# Minibinder variants against a RelE/StbE family toxin

The target was the type II toxin-antitoxin system mRNA interferase toxin, RelE/StbE family, from a Patescibacteria bacterium.

Target sequence: MRKIIVTQRFEKDFKKLQEIIKNKTEVVVQLLKKDSRTKAVDLKKLKGFKKFWRVKVDRNYRLIYTITPDAIELRRIKHRQGIYKSSF

Starting binder: HKNLSKSERKKVEKEFDKILKNLLEPILNEPAPESQIMKIKQRAASKYQKKSKELKDSLKGKISKSDLKSIVQKADDKFYNRLDDL

The predicted pose of the binder on its target:
Amino acid sequence: MRKIIVTQRFEKDFKKLQEIIKNKTEVVVQLLKKDSRTKAVDLKKLKGFKKFWRVKVDRNYRLIYTITPDAIELRRIKHRQGIYKSSF
Amino acid sequence: HKNLSKSERKKVEKEFDKILKNLLEPILNEPAPESQIMKIKQRAASKYQKKSKELKDSLKGKISKSDLKSIVQKADDKFYNRLDDL
């Protein structure tokens, strides 16, 4: 199984979330860890950035991550309205 | 104050759809290098937020908060899902 790497930007994003969104994010991360191609979640590669992925945490929140054979690196967790304003 | 009829709701939804079309049609009609796609998405999102807020503000007090919230959420779903796909 891949290890999870947490970036400083992700930690800042995560601390601001409501508890229900934190819990949903953790569930999604565990699903990705078990199967990076799981169909249980809405996954998509981000066009314009190679190796960046977006997964829906719920209707309004998106998890941005990168993936290698050894790791999933959590980059951002943002409301969909803010995702395109952010650096990764 | 007043709940919208189906016809009135469609008219408001069409105004939001115009915003979406005007911002996304140029992107769809012009191929962009992969290196520029994210910047183009960022500009479109910024313009959508501005235009959507202006229309939402013009409707405050004229339709119920519940109807306005529902219509805006539907428009946001359409816009951000299409933006994710670009």
């Amino acid at each position: 199984m891949r290890k999870i790497i947490v970036t400083q930007r992700f930690e800042k994003d995560f601390k601001k979330l409501q508890e229900i969104i934190k819990n949903k994010t953790e569930v999604v991360v565990q699903l990705l860890k078990k199967d990076s191609r799981t169909k249980a979640v809405d996954l998509k590669k981000l066009k314009g950035f190679k190796k960046f992925w977006r997964v829906k945490v719920d209707r309004n929140y998106r998890l941005i991550y990168t993936i290698t054979p050894d790791a999933i690196e959590l980059r951002r967790i943002k409301h969909r309205q803010g995702i395109y304003k952010s650096s990764f | 104050h007043k709940n919208l009829s189906k016809s009135e709701r469609k008219k408001v939804e069409k105004e939001f759809d115009k915003i979406l079309k005007n911002l996304l049609e140029p992107i769809l009609n012009e191929p962009a290098p992969e290196s520029q796609i994210m910047k183009i998405k960022q500009r479109a999102a910024s313009k959508y937020q501005k235009k959507s807020k202006e229309l939402k503000d013009s409707l405050k007090g004229k339709i119920s908060k519940s109807d306005l919230k529902s219509i805006v959420q539907k428009a946001d779903d359409k816009f951000y899902n299409r933006l994710d796909d670009l």

All structures and outcomes were computational predictions, and nothing was measured at the bench.

## Glutamine in place of Asn81, tyrosine in place of Asp85

In the binder's third helix, Asn81 hydrogen-bonded to target Lys56, and Asp85 formed a salt bridge with target Lys44. Carrying both edits, the binder was predicted to bind far more weakly than the starting design. No reliable pose emerged. Losing the charge pair may have mattered, but neither edit was tested alone.

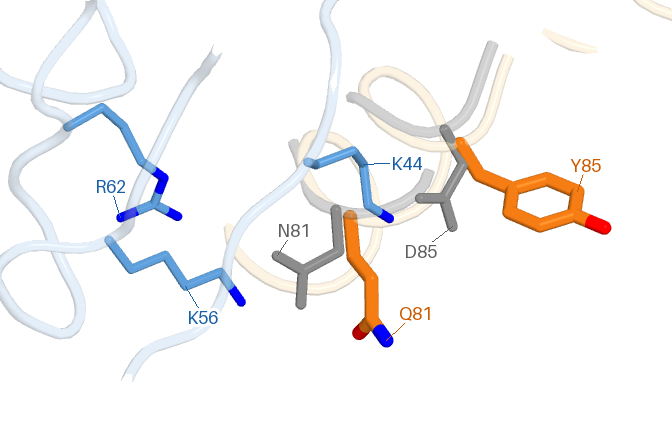
Gln81 and Tyr85 on the earlier pose near target Lys44, Lys56 and Arg62, with old side chains gray, new ones orange and target residues blue. The close-ups each come from a single predicted structure, whose polar contacts are dashed; the description keeps to bonds found in a majority of the models.

## Threonine in place of Ala45

Binder Ala45, in the second helix, only grazed target Tyr84. This variant gave a large predicted affinity gain and became the running best. Thr45 brushed target Gln81. Binder Ile37 shifted from target Lys47 to Phe49, and binder Gln42 from target Tyr84 to Lys85. The larger side chain may have reseated the helix, since its own contact explained little.

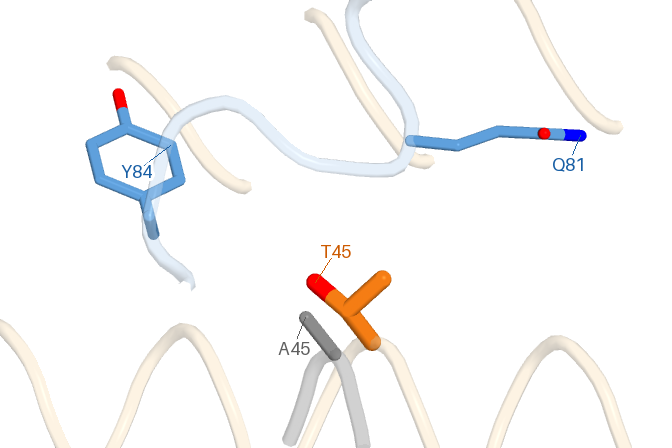
Threonine in place of Ala45, with target Gln81 and Tyr84.

## Glutamine in place of Asp84

Binder Asp84, late in the third helix, paired with target Arg54 and hydrogen-bonded to target Tyr84. Predicted binding went down sharply, and the complex could not be modelled with confidence. Glutamine can hydrogen-bond but is longer and neutral, so this basic patch probably needed the short acid.

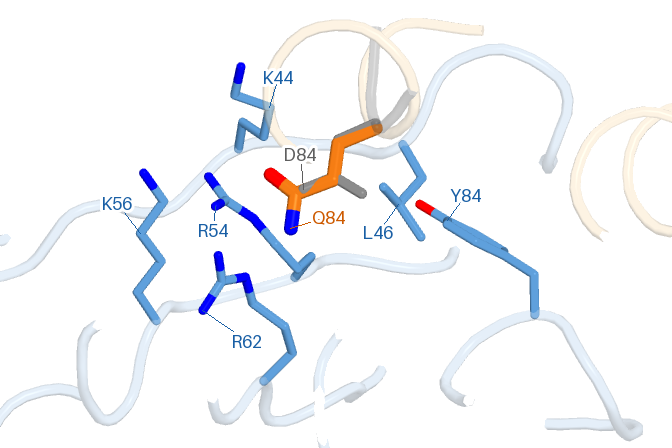
Gln84 on the earlier pose, with target Arg54, Lys56, Arg62 and Tyr84.

## Leucine in place of Lys41

Binder Lys41, in the second helix, lay against target Tyr84. The leucine variant lost predicted affinity. Leu41 still touched the tyrosine, but binder Glu34 lost contact with target Gly48. Lysine's flexible, unbranched chain may have fitted the ring better.

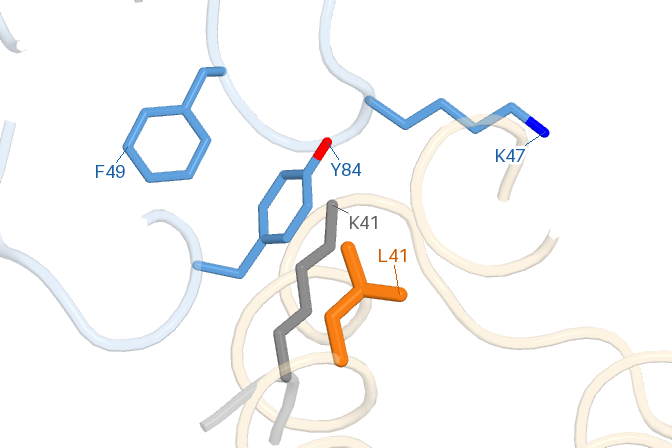
Leucine in place of Lys41, with target Lys47, Phe49 and Tyr84.

## Glutamate in place of Gln42

Binder Gln42, in the second helix, rested on target Lys85. Carrying glutamate, the binder was predicted to bind about as well as the running best, which stayed unchanged. Glu42 kept the contact without forming a salt bridge, suggesting that shape counted for more than charge here.

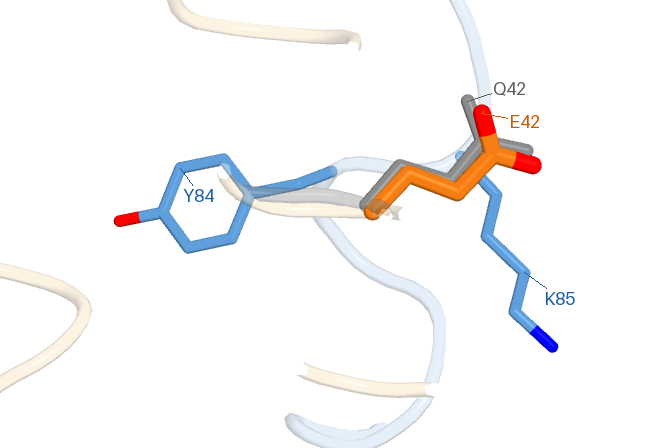
Glutamate in place of Gln42, with target Tyr84 and Lys85.

## Lysine in place of Asp76

Binder Asp76, in the third helix, made only glancing contact with target Arg80. The edit brought a large predicted affinity loss and left no dependable pose. Removing an acid and adding a positive charge beside arginine was probably unfavorable.

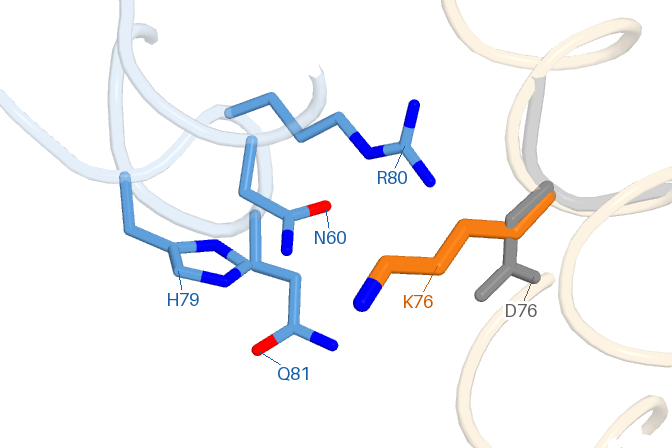
Lys76 on the earlier pose, with target Asn60, His79, Arg80 and Gln81.

## Asparagine in place of Asp76

This edit gave the same binder position, at the edge of target Arg80, a neutral side chain of similar size. Modelled binding fell steeply, again without a credible pose. Together, the two variants suggested that the negative charge itself mattered, perhaps through longer-range attraction.

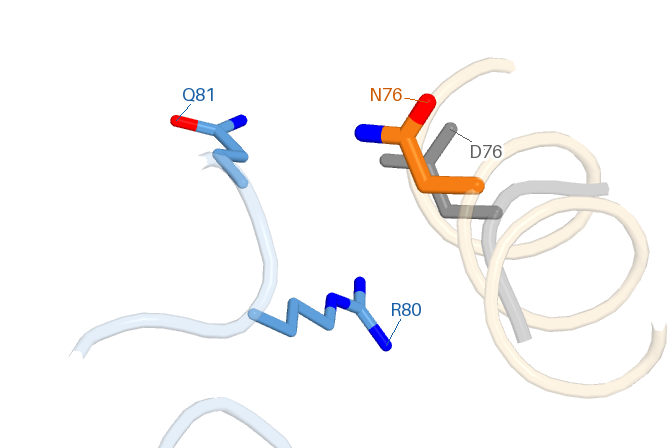
Asparagine in place of Asp76, with target Arg80 and Gln81.

## Histidine in place of Glu34

Binder Glu34, early in the second helix, touched target Gly48, Phe49 and Lys50 and hydrogen-bonded to the Lys50 backbone. The histidine variant was predicted to lose affinity. His34 touched only target Lys47 and Gly48. Binder Gln49 gained hydrogen bonds to target Gln81 and Lys85, but binder Ile37 left target Phe49, and binder Asp84 lost its bridge to target Arg54. The lysine-rich loop may have preferred an acidic neighbor.

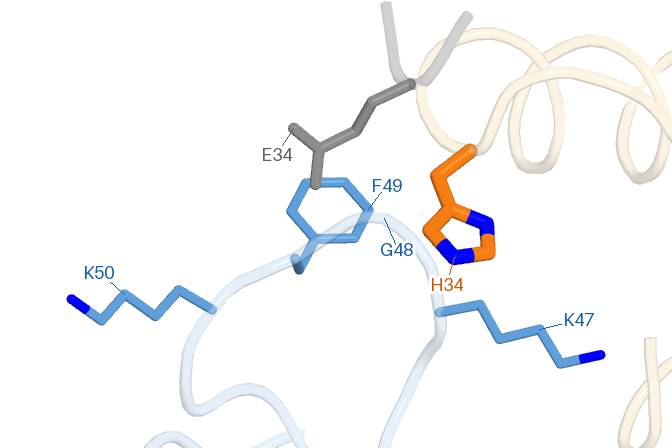
Histidine in place of Glu34, with target Lys47, Gly48, Phe49 and Lys50.

## Glutamine in place of Glu34

This edit kept the length of binder Glu34, which lay along target Gly48 to Lys50, but removed its charge. Carrying it, the binder was predicted to be weaker than the running best. Gln34 touched only target Gly48, and the shifts at binder Ile37 and Gln49 recurred. Lost charge was again a plausible cause.

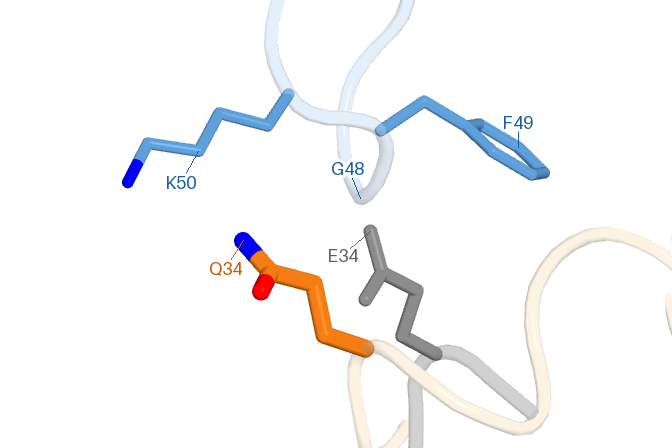
Glutamine in place of Glu34, with target Gly48, Phe49 and Lys50.

## Serine in place of Thr45, tryptophan in place of Asn81

Binder Thr45 skimmed target Gln81, while binder Asn81 hydrogen-bonded to target Lys56. The pair produced a large predicted affinity loss, with no trustworthy pose. Either the missing threonine methyl or the bulky tryptophan could have been responsible.

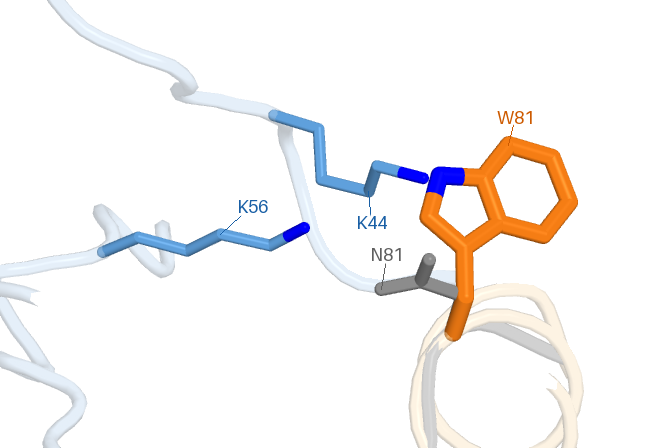
Trp81 on the earlier pose, with target Lys44 and Lys56.

## Aspartate in place of Glu34, valine in place of Lys47

Binder Glu34 contacted the target's Gly48 to Lys50 stretch, while the binder's own Lys47, also in the second helix, had no steady partner. Predicted binding went up, and this variant became the running best.

Binder Asp34 and Ile37 now lay against target Lys47, binder Met38 reached target Leu46, and binder Thr45 met target Lys85. Val47 remained out of steady contact. Binder Ile37 left target Phe49, and salt bridges to target Arg54 and Lys44 disappeared. A shorter acid may have suited the loop, and removing a lysine may have eased repulsion from this basic target, but the effects could not be separated.

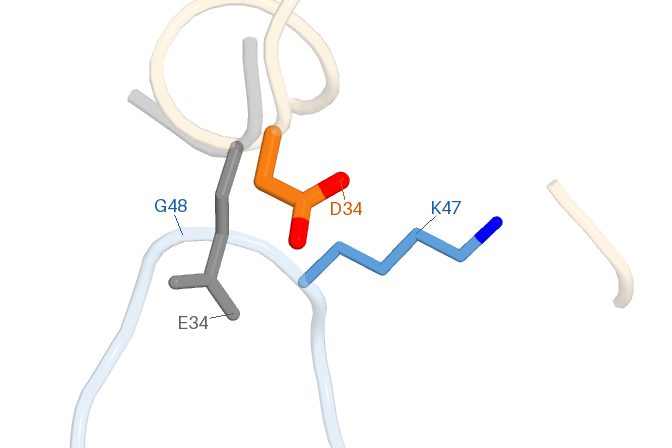
Aspartate in place of Glu34 near target Lys47 and Gly48, with the old binder laid onto the new pose.

## Glutamate in place of Asp77

Binder Asp77, in the third helix, bridged target Arg59 and Arg80. The glutamate variant lost much of its predicted affinity. Glu77 paired only with Arg59, while binder Met38 lost target Leu46 and binder Gln73 lost its packing on Arg59. The extra methylene probably misplaced the charge between the arginines.

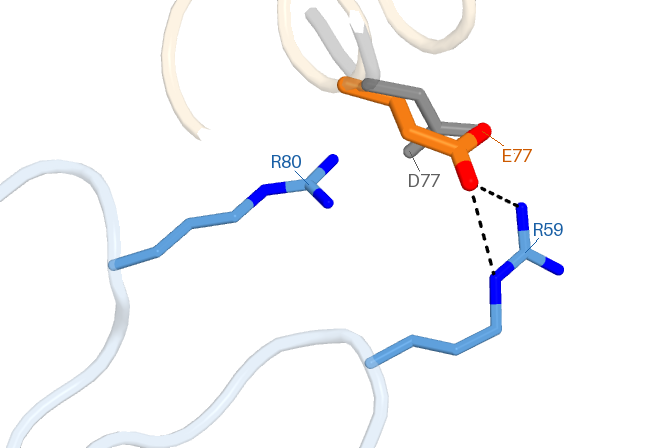
Glutamate in place of Asp77, with target Arg59 and Arg80.

## Phenylalanine in place of Asp84, alanine in place of Leu86

Binder Asp84 now bridged target Lys56 and Arg62 and hydrogen-bonded to target Tyr84. The binder's terminal Leu86 made a backbone hydrogen bond to target Lys44. Carrying both edits, the binder was predicted to be far weaker, and its placement was uncertain. The earlier glutamine result made the lost acid a likely cause, though alanine may have contributed.

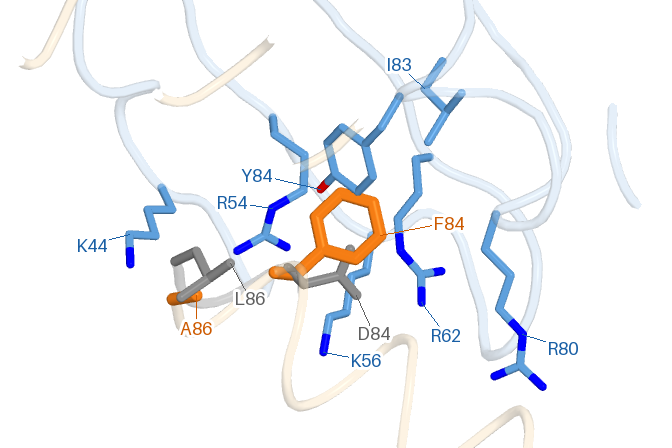
Phe84 and Ala86 on the earlier pose, with target Lys44, Lys56, Arg62 and Tyr84.

## Phenylalanine in place of Lys41

Binder Lys41 still rested against target Tyr84. This variant showed a large predicted affinity loss. Phe41 kept that contact, but binder Met38 lost target Leu46 and Tyr84, and binder Asp34 slid from target Lys47 to Gly48. New polar contacts with target Arg54 did not compensate. As with leucine, a wider side chain may have disturbed neighboring packing.

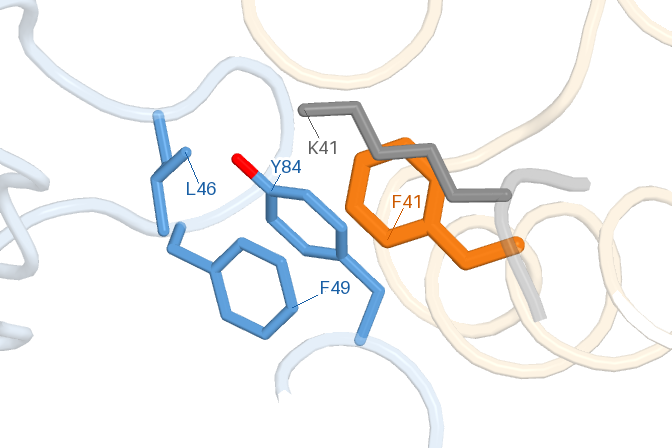
Phenylalanine in place of Lys41, with target Leu46, Phe49 and Tyr84.

## Serine in place of Asn29

Binder Asn29, in the first helix, had no lasting contact with the target. Predicted binding rose, making this variant the running best. Ser29 had no lasting contact either, so the contacts did not explain the gain.

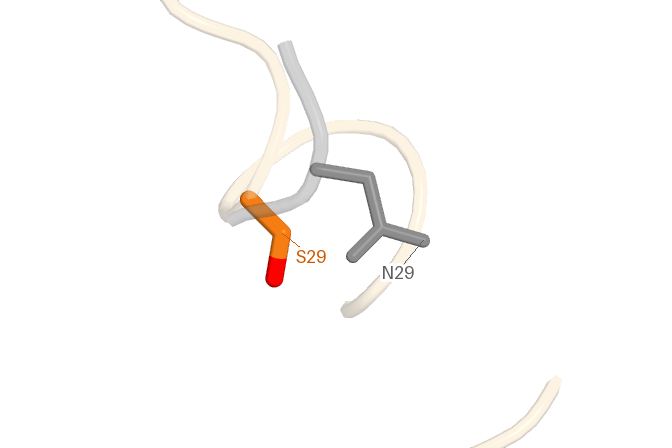
Serine in place of Asn29, with no target residue close enough to draw.

## Tryptophan in place of Asp84

Binder Asp84 retained its salt bridges to target Lys56 and Arg62 and its hydrogen bond to target Tyr84. The tryptophan variant was predicted to lose affinity heavily and had no convincing pose. Like glutamine and phenylalanine, tryptophan added size and removed the charge that probably anchored this helix.

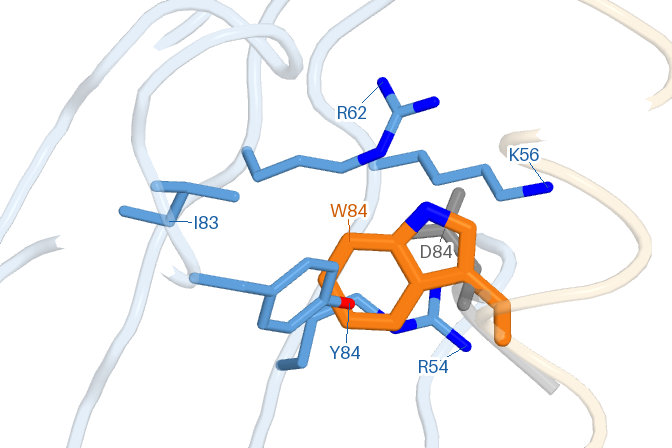
Trp84 on the earlier pose, with target Arg54, Lys56, Arg62 and Tyr84.

## The overall best

The best design carried Ser29, Asp34, Thr45 and Val47. Its interface was confidently modelled, and it was predicted to bind far better than the start.

Final binder: HKNLSKSERKKVEKEFDKILKNLLEPILSEPAPDSQIMKIKQRATSVYQKKSKELKDSLKGKISKSDLKSIVQKADDKFYNRLDDL

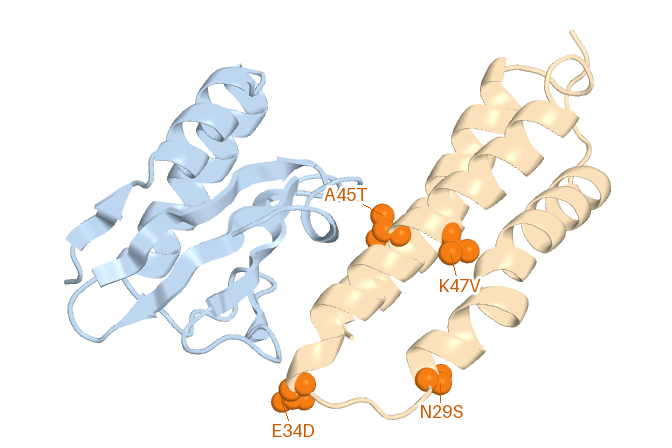
The final complex, with the target pale blue, the binder pale orange and changed side chains as orange spheres.

## What the predictions favored

The predictions favored acids on the binder's third helix: Asp77 between target Arg59 and Arg80, Asp84 against target Lys56, Arg62 and Tyr84, and Asp76 nearby. Neutralizing binder position 76 or 84, or lengthening 77, was heavily penalized.

The second helix supplied close packing. Binder Met38 touched target Leu46, Phe49, Tyr84 and Phe88, and binder Ile37 touched target Lys47. Binder Tyr80 and Leu83 added packing from the third helix, and Gln49 added hydrogen bonds, though none of these five was varied.

Elsewhere on the binder, the predictions favored an acid at 34, lysine over leucine or phenylalanine at 41, and threonine over alanine at 45, while 42 accepted glutamine or glutamate. Above all, they argued against trading the short acids that faced this basic target for longer, neutral or positive side chains.